Target, a DUF2383 domain-containing protein from Hoeflea: MTTQHANEETAKVLDAIGDTHVLLIDAVHGYDVMLEKAEPEITDTIRSIRQTNERQAGELASFLTSQGRHPSEDGSFMSTVHEGVVRTRAFFTDIDEDVLPSVADGERWLVSSYDDALEALAKHTQALPAATFDAAHTLLIKHRSELEDLIRGIETRHRAMAS

Starting minibinder, 73 residues: MTEIEKRLIELRALIFILKMLLMGGKGASSYVPSYFDDDDDEDSEEILIKLYNKLVDEYDELYKEYLKEKENQ

The two are predicted to dock like this:
Amino acid sequence: MTTQHANEETAKVLDAIGDTHVLLIDAVHGYDVMLEKAEPEITDTIRSIRQTNERQAGELASFLTSQGRHPSEDGSFMSTVHEGVVRTRAFFTDIDEDVLPSVADGERWLVSSYDDALEALAKHTQALPAATFDAAHTLLIKHRSELEDLIRGIETRHRAMAS
Amino acid sequence: MTEIEKRLIELRALIFILKMLLMGGKGASSYVPSYFDDDDDEDSEEILIKLYNKLVDEYDELYKEYLKEKENQ
């Protein structure tokens, strides 16, 4: 494997982790918007989810920084194709517990992003030194498991409130 | 942080919420206020898709301006 090829594989792995970090940041900001309109009954639930995603974003940022990336400066704004326009602060009205299934699906989207990052690690096993590979894998598996627990909690909370 | 950067962050947050609601299906689209619906015949999912597309278009245009600012610095 050439140095150029090794650098490309490293970039693919770090890009996949970076994509997950950006998605976590987007989620955190999305929940801040939700909290402006959230009814009191769901506020603690949304804050708890936000707090988990914010911590996960920070941990991924620390890993990416250790690998020479600048996630808060380089990856804050994705260059992928997007479509849309403005009128935002009045966008939602009175967000209640019926949003919780959608929130769980949003967190499942994050699980999917972690699966993509884990797939990138599995495809490019020589992209990182062995110790760094193991650290990244452990971190991604930990976060994924936390999200699965979080999703179950959201669904349990929703069922409890619906009864 | 610049005004462009603030708006880009806001757009990404709203795009995330809209994607989340679209993944949840038509039931979740009921959280979008009816005044975004210019046509009473439109499906609520179509309203969400139209709004999503409008926000992504704004993001793409603003991102071009962001890149111009970064290039000039």

The binder's first helix lies against target helices bearing D26, H29, M34, F77 and W109, while its loop meets the target loop around F91 and F92. All structures and outcomes here are computed predictions of binding, not measurements. Each candidate makes swaps in the reference, the best binder so far, initially the starting design.

## Candidate 1

What does M20S do in the first helix?

Result: It scores below the reference. Binder M20 nestles among target M34, S102, V103 and G106. Small, polar serine probably leaves that space unfilled, and no reliable binding pose emerges.

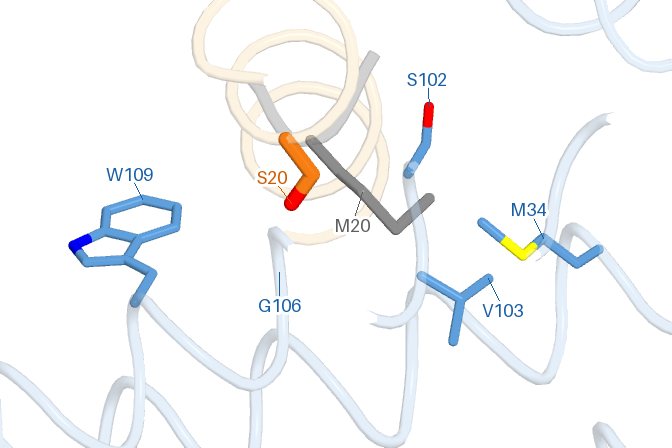
M20S beside target M34, S102, V103 and G106, with the old side chain gray, the new orange and target residues blue. Throughout, dashed lines are the polar contacts of just the one model drawn; the text follows the consensus of the predictions, so the two can differ.

## Candidate 2

How does the first helix take K19F+L21Y?

Result: Predicted binding is far weaker. Binder K19 rests against target W109, and binder L21 against target F92. Either new ring might crowd the interface, but the model cannot place this candidate with confidence.

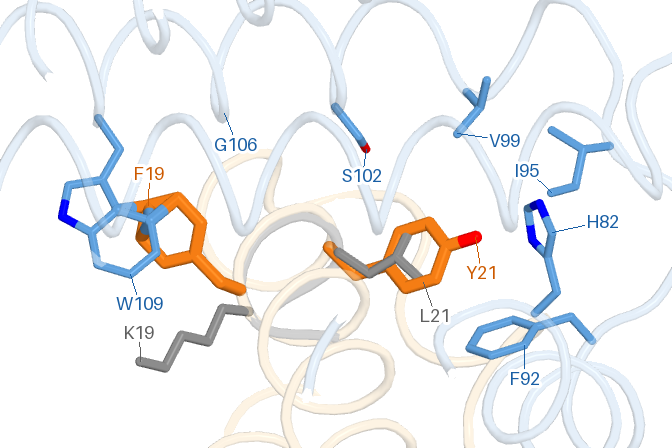
K19F+L21Y with target F92, I95, V99 and W109.

## Candidate 3

What follows from A13H+L18F, also in that helix?

Result: The pair scores far below the reference. Binder A13 touches target H29, whereas binder L18 has no consistent partner. Histidine may be too large there, though an uncertain pose and a second swap leave the cause open.

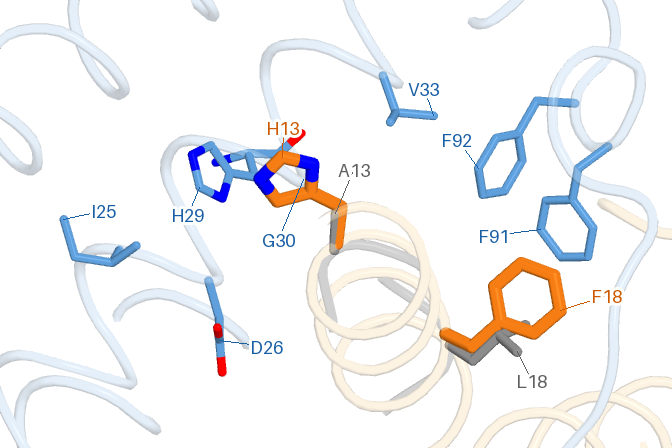
A13H+L18F laid onto the reference's pose, near target H29, G30, F91 and F92.

## Candidate 4

How does Y59T+Y66M fare in the second helix?

Result: It is predicted to bind much more weakly. Binder Y66 leans on target F77, which binder Y59 only grazes. Losing aromatic bulk could disturb that contact or the binder's fold; no dependable pose remains.

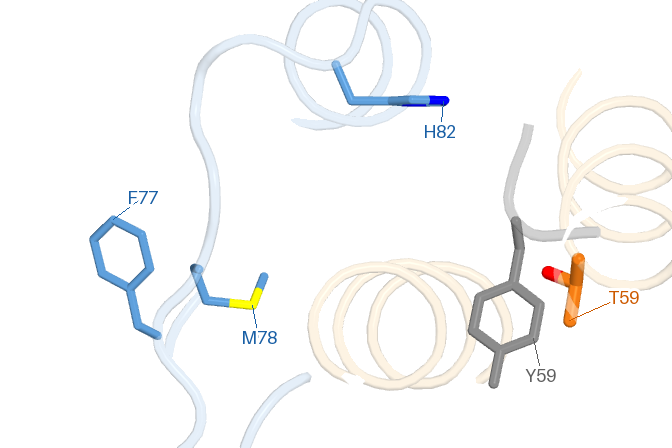
Y59T with target F77, M78 and H82.

## Candidate 5

What about P33K+L55I, in the loop and second helix?

Result: It scores about level, so the reference stays. Binder position 33 lets go of target F91 and F92, and position 55 has no steady contact either way. Binder E10 leaves target T88, while binder Y35 replaces F36 against target F91, perhaps compensating.

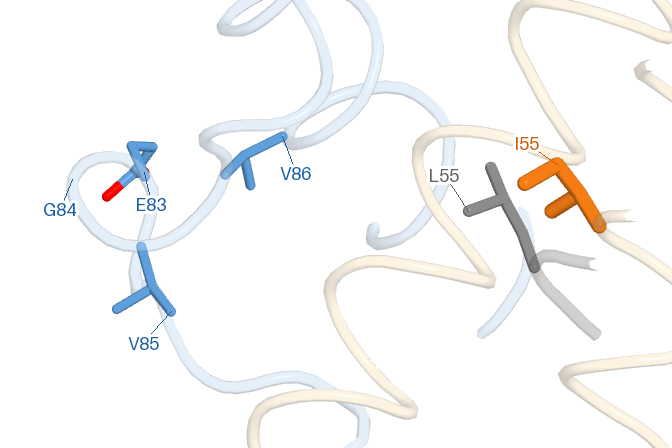
L55I with target E83, G84, V85 and V86.

## Candidate 6

What happens when L14D puts a charge in the first helix?

Result: Predicted binding weakens. Binder L14 brushes target V33 and T88; aspartate settles against T88 and the binder shifts. Partly burying a charge without a positive partner may be the cost.

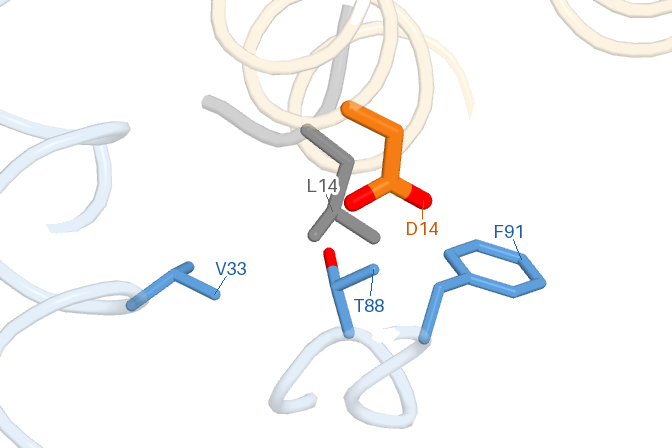
L14D with target V33, T88 and F91.

## Candidate 7

How does the loop respond to P33T?

Result: Predicted binding hardly changes, and the swap is not kept. Threonine gives up proline's contacts with target F91 and F92. Again binder E10 leaves target T88 and binder Y35 takes over from F36 at target F91, suggesting an adaptable loop.

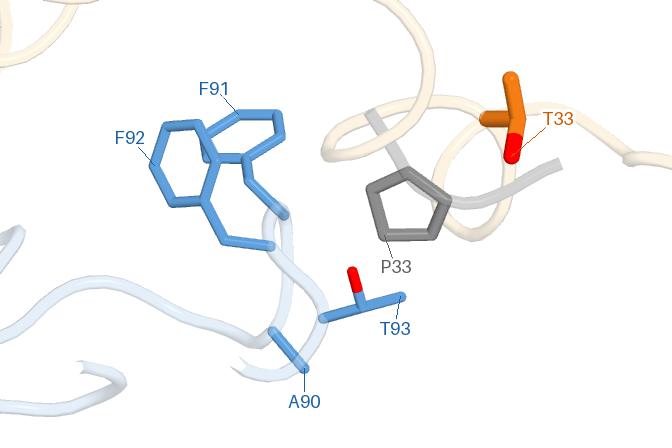
P33T with target F91, F92 and T93.

## Candidate 8

Does moving a side-chain branch with I9L matter?

Result: The candidate scores below the reference. In the binder's first helix, I9 spans target H29 and F77. Leucine keeps F77 but trades H29 for target V81, so shape seems to count as well as hydrophobicity.

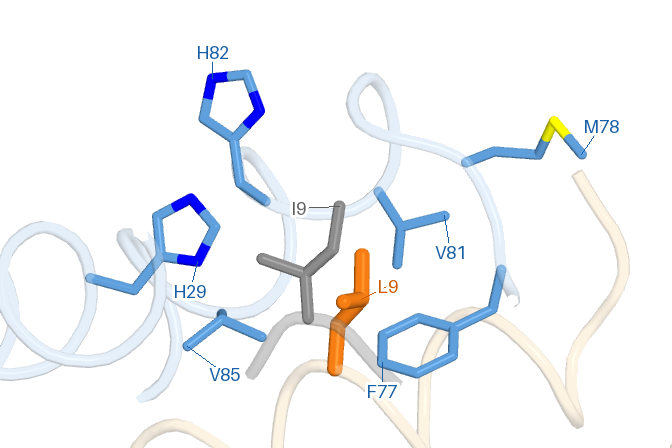
I9L with target H29, F77 and V81.

## Candidate 9

What does I17V do midway along the first helix?

Result: It scores far above the reference and replaces it. Valine keeps isoleucine's contacts with target G30 and F92 and exchanges target V33 for M34. Binder L14 now rests on V33, while binder F36 leaves target F91. One carbon fewer may let the helix seat better over the glycine.

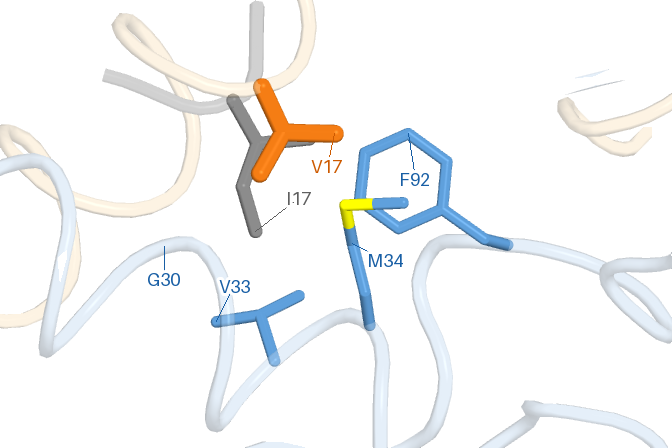
I17V with target G30, V33, M34 and F92.

## Candidate 10

With V17 in place, what comes of L8A+L21A?

Result: Much weaker binding is predicted. Toward opposite ends of the first helix, binder L8 meets target F77 and binder L21 meets target F92. Alanines probably cannot reach those rings, and no convincing pose forms. Neither swap is tested alone.

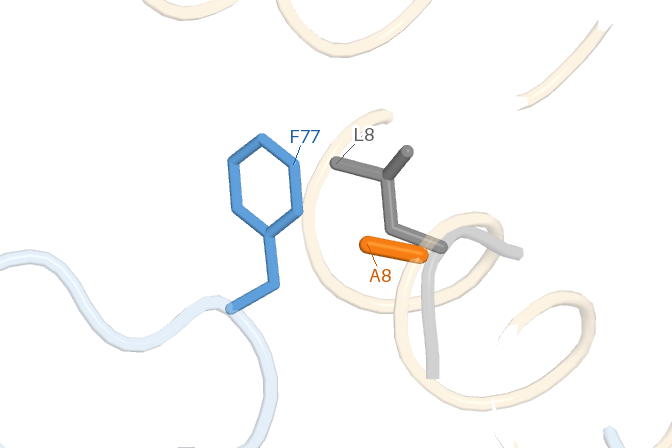
L8A with target F77.

## Candidate 11

How does M20S behave alongside V17?

Result: It scores far below the reference. Binder M20 still sits among target M34, S102, V103 and G106, and serine again leaves the pose unresolved. This patch appears to need a sizeable nonpolar side chain.

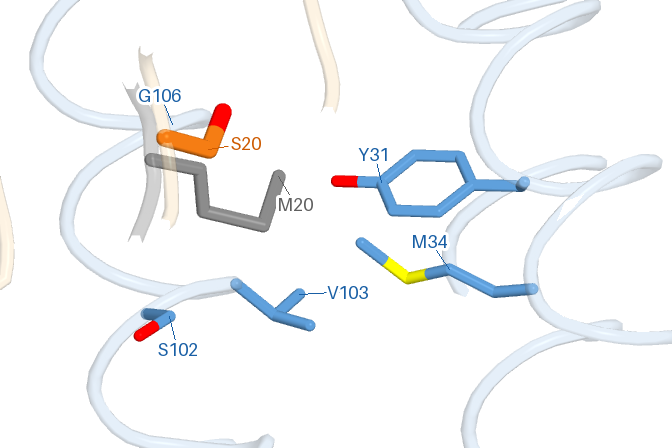
M20S with target Y31, M34, S102, V103 and G106.

## Candidate 12

What if E10Q neutralizes a first-helix charge?

Result: The candidate is predicted to bind far more weakly. Glutamine loses glutamate's contact with target T88, the binder moves, and its L14 parts from target F92. The side chains are similar in size, so the charge may help set the pose.

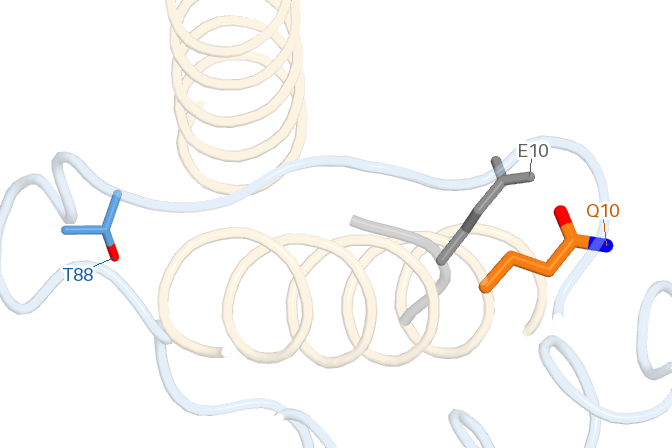
E10Q with target T88.

## Candidate 13

What is the effect of S30K+S34N in the loop?

Result: The pair is predicted to bind more tightly and becomes the reference. Binder K30 keeps serine's backbone hydrogen bond to target T93 and adds salt bridges to target D96 and D98. Binder position 34 remains unengaged, while binder Y35 gains a hydrogen bond to the backbone of target F91. Charge pairing is a plausible cause, but the swaps are not separated.

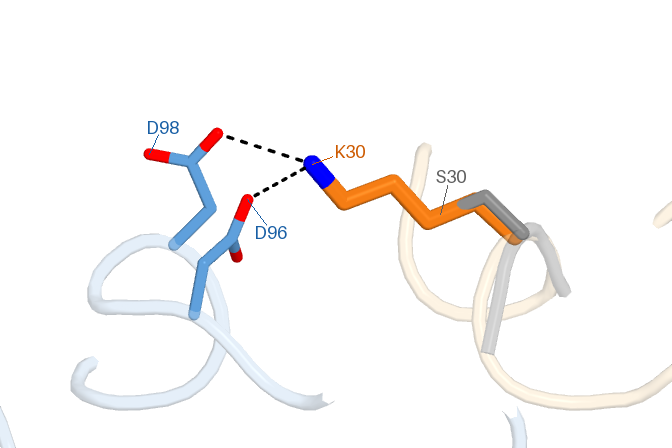
S30K with target D96 and D98.

## Candidate 14

How does L14D fare on this reference?

Result: It scores about the same and is not carried forward. Binder L14 now lies against target V33, F91 and F92. Aspartate retains F91 and forms a salt bridge with target R89, which binder E10 also touches, while binder A13 loses target V86. The bridge may offset the lost packing.

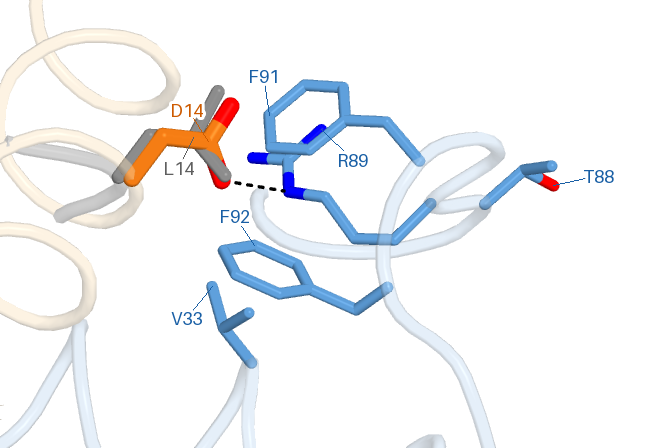
L14D with target V33, R89, F91 and F92.

## Candidate 15

What does L14D+P33K give?

Result: It scores far below the reference. Binder D14 pairs with target R89 and keeps target F91 and F92, but binder position 33 loses target T93. Binder M1 and I9 also leave target H82, and binder A13 leaves target V86. The bridge apparently cannot cover such widespread loosening.

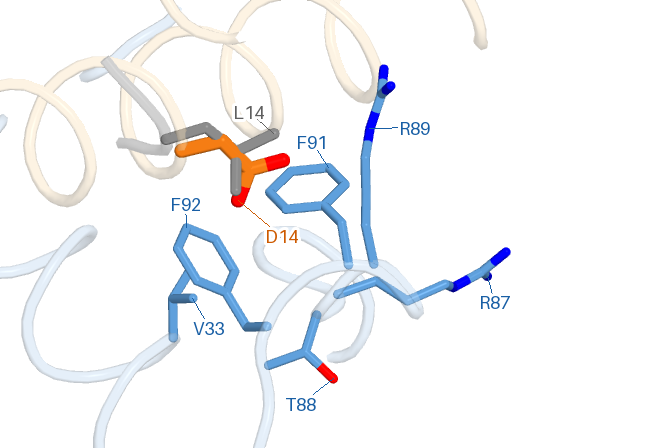
L14D with target T88, R89, F91 and F92.

## Candidate 16

And P33K alone?

Result: Binding is predicted to be weaker. Lysine retains proline's contact with target T93 and adds a backbone-to-backbone hydrogen bond with target F91. However, binder M1 and I9 lose target H82, and binder K6 loses target V85. Proline's rigidity, dispensable earlier, may help position this reference. The steeper drop with L14D added suggests the swaps interact.

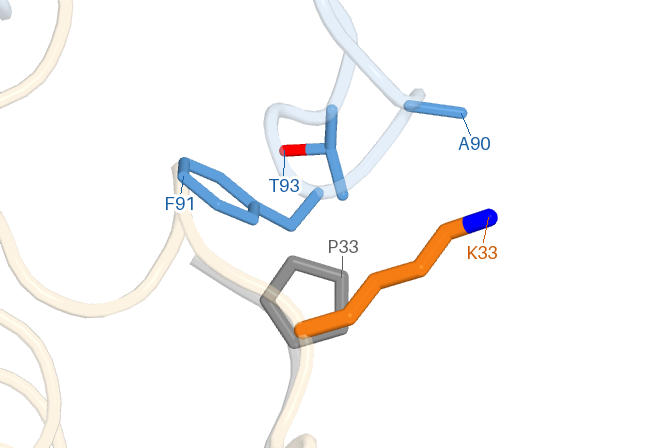
P33K with target A90, F91 and T93.

## Candidate 17

How does L14D+D60N, one swap per helix, compare?

Result: It scores far below the reference. Binder D14 keeps only target F92 of leucine's partners and forms no salt bridge. Binder M1, K6 and I9 slip off the target's H82 and V85 patch, although binder Y63 gains target F77. Binder position 60 has no steady partner before or after, so contacts do not explain its role.

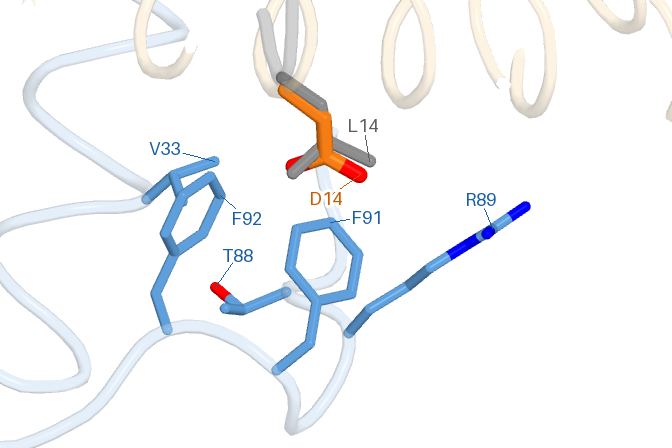
L14D with target V33, R89, F91 and F92.

## What the predictions favor

The best design is candidate 13, which carries I17V+S30K+S34N and scores far above the start: MTEIEKRLIELRALIFVLKMLLMGGKGASKYVPNYFDDDDDEDSEEILIKLYNKLVDEYDELYKEYLKEKENQ

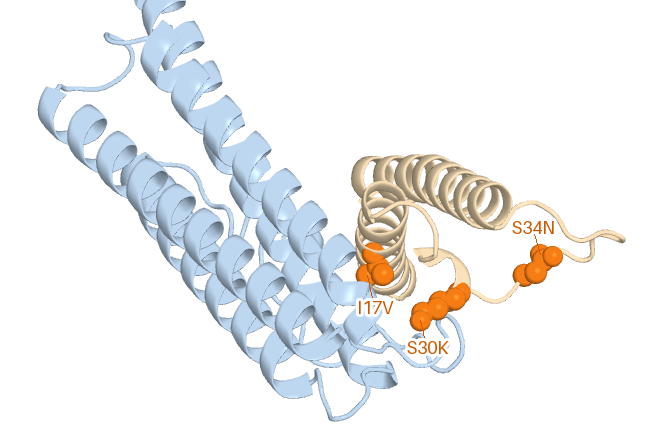
The final complex, target pale blue and binder pale orange, with side chains changed from the start as orange spheres.

The predictions favor a closely fitted, largely nonpolar helix face. Valine at binder position 17, opposite target G30, brings the clearest gain. Position 20 suits a long hydrophobic side chain reaching target M34 and V103, and position 9 prefers isoleucine to leucine. Binder L8 and Y66 cover target F77, while binder L14 and L21 meet target F92. Binder F16 against target W109 and binder R12 paired with target D26 persist, though neither is varied.

At the edges, the predictions favor glutamate at binder position 10 beside target T88, and a loop carrying K30 and N34, with the lysine facing acidic target D96 and D98.

Swaps to avoid are M20S and E10Q and, judging only from pairs, added bulk at binder positions 13 and 18, rings at 19 and 21, or smaller side chains at 8 and 21 or 59 and 66. Aspartate at 14 and replacements for P33 are at best neutral, so leucine and proline remain the favored choices there.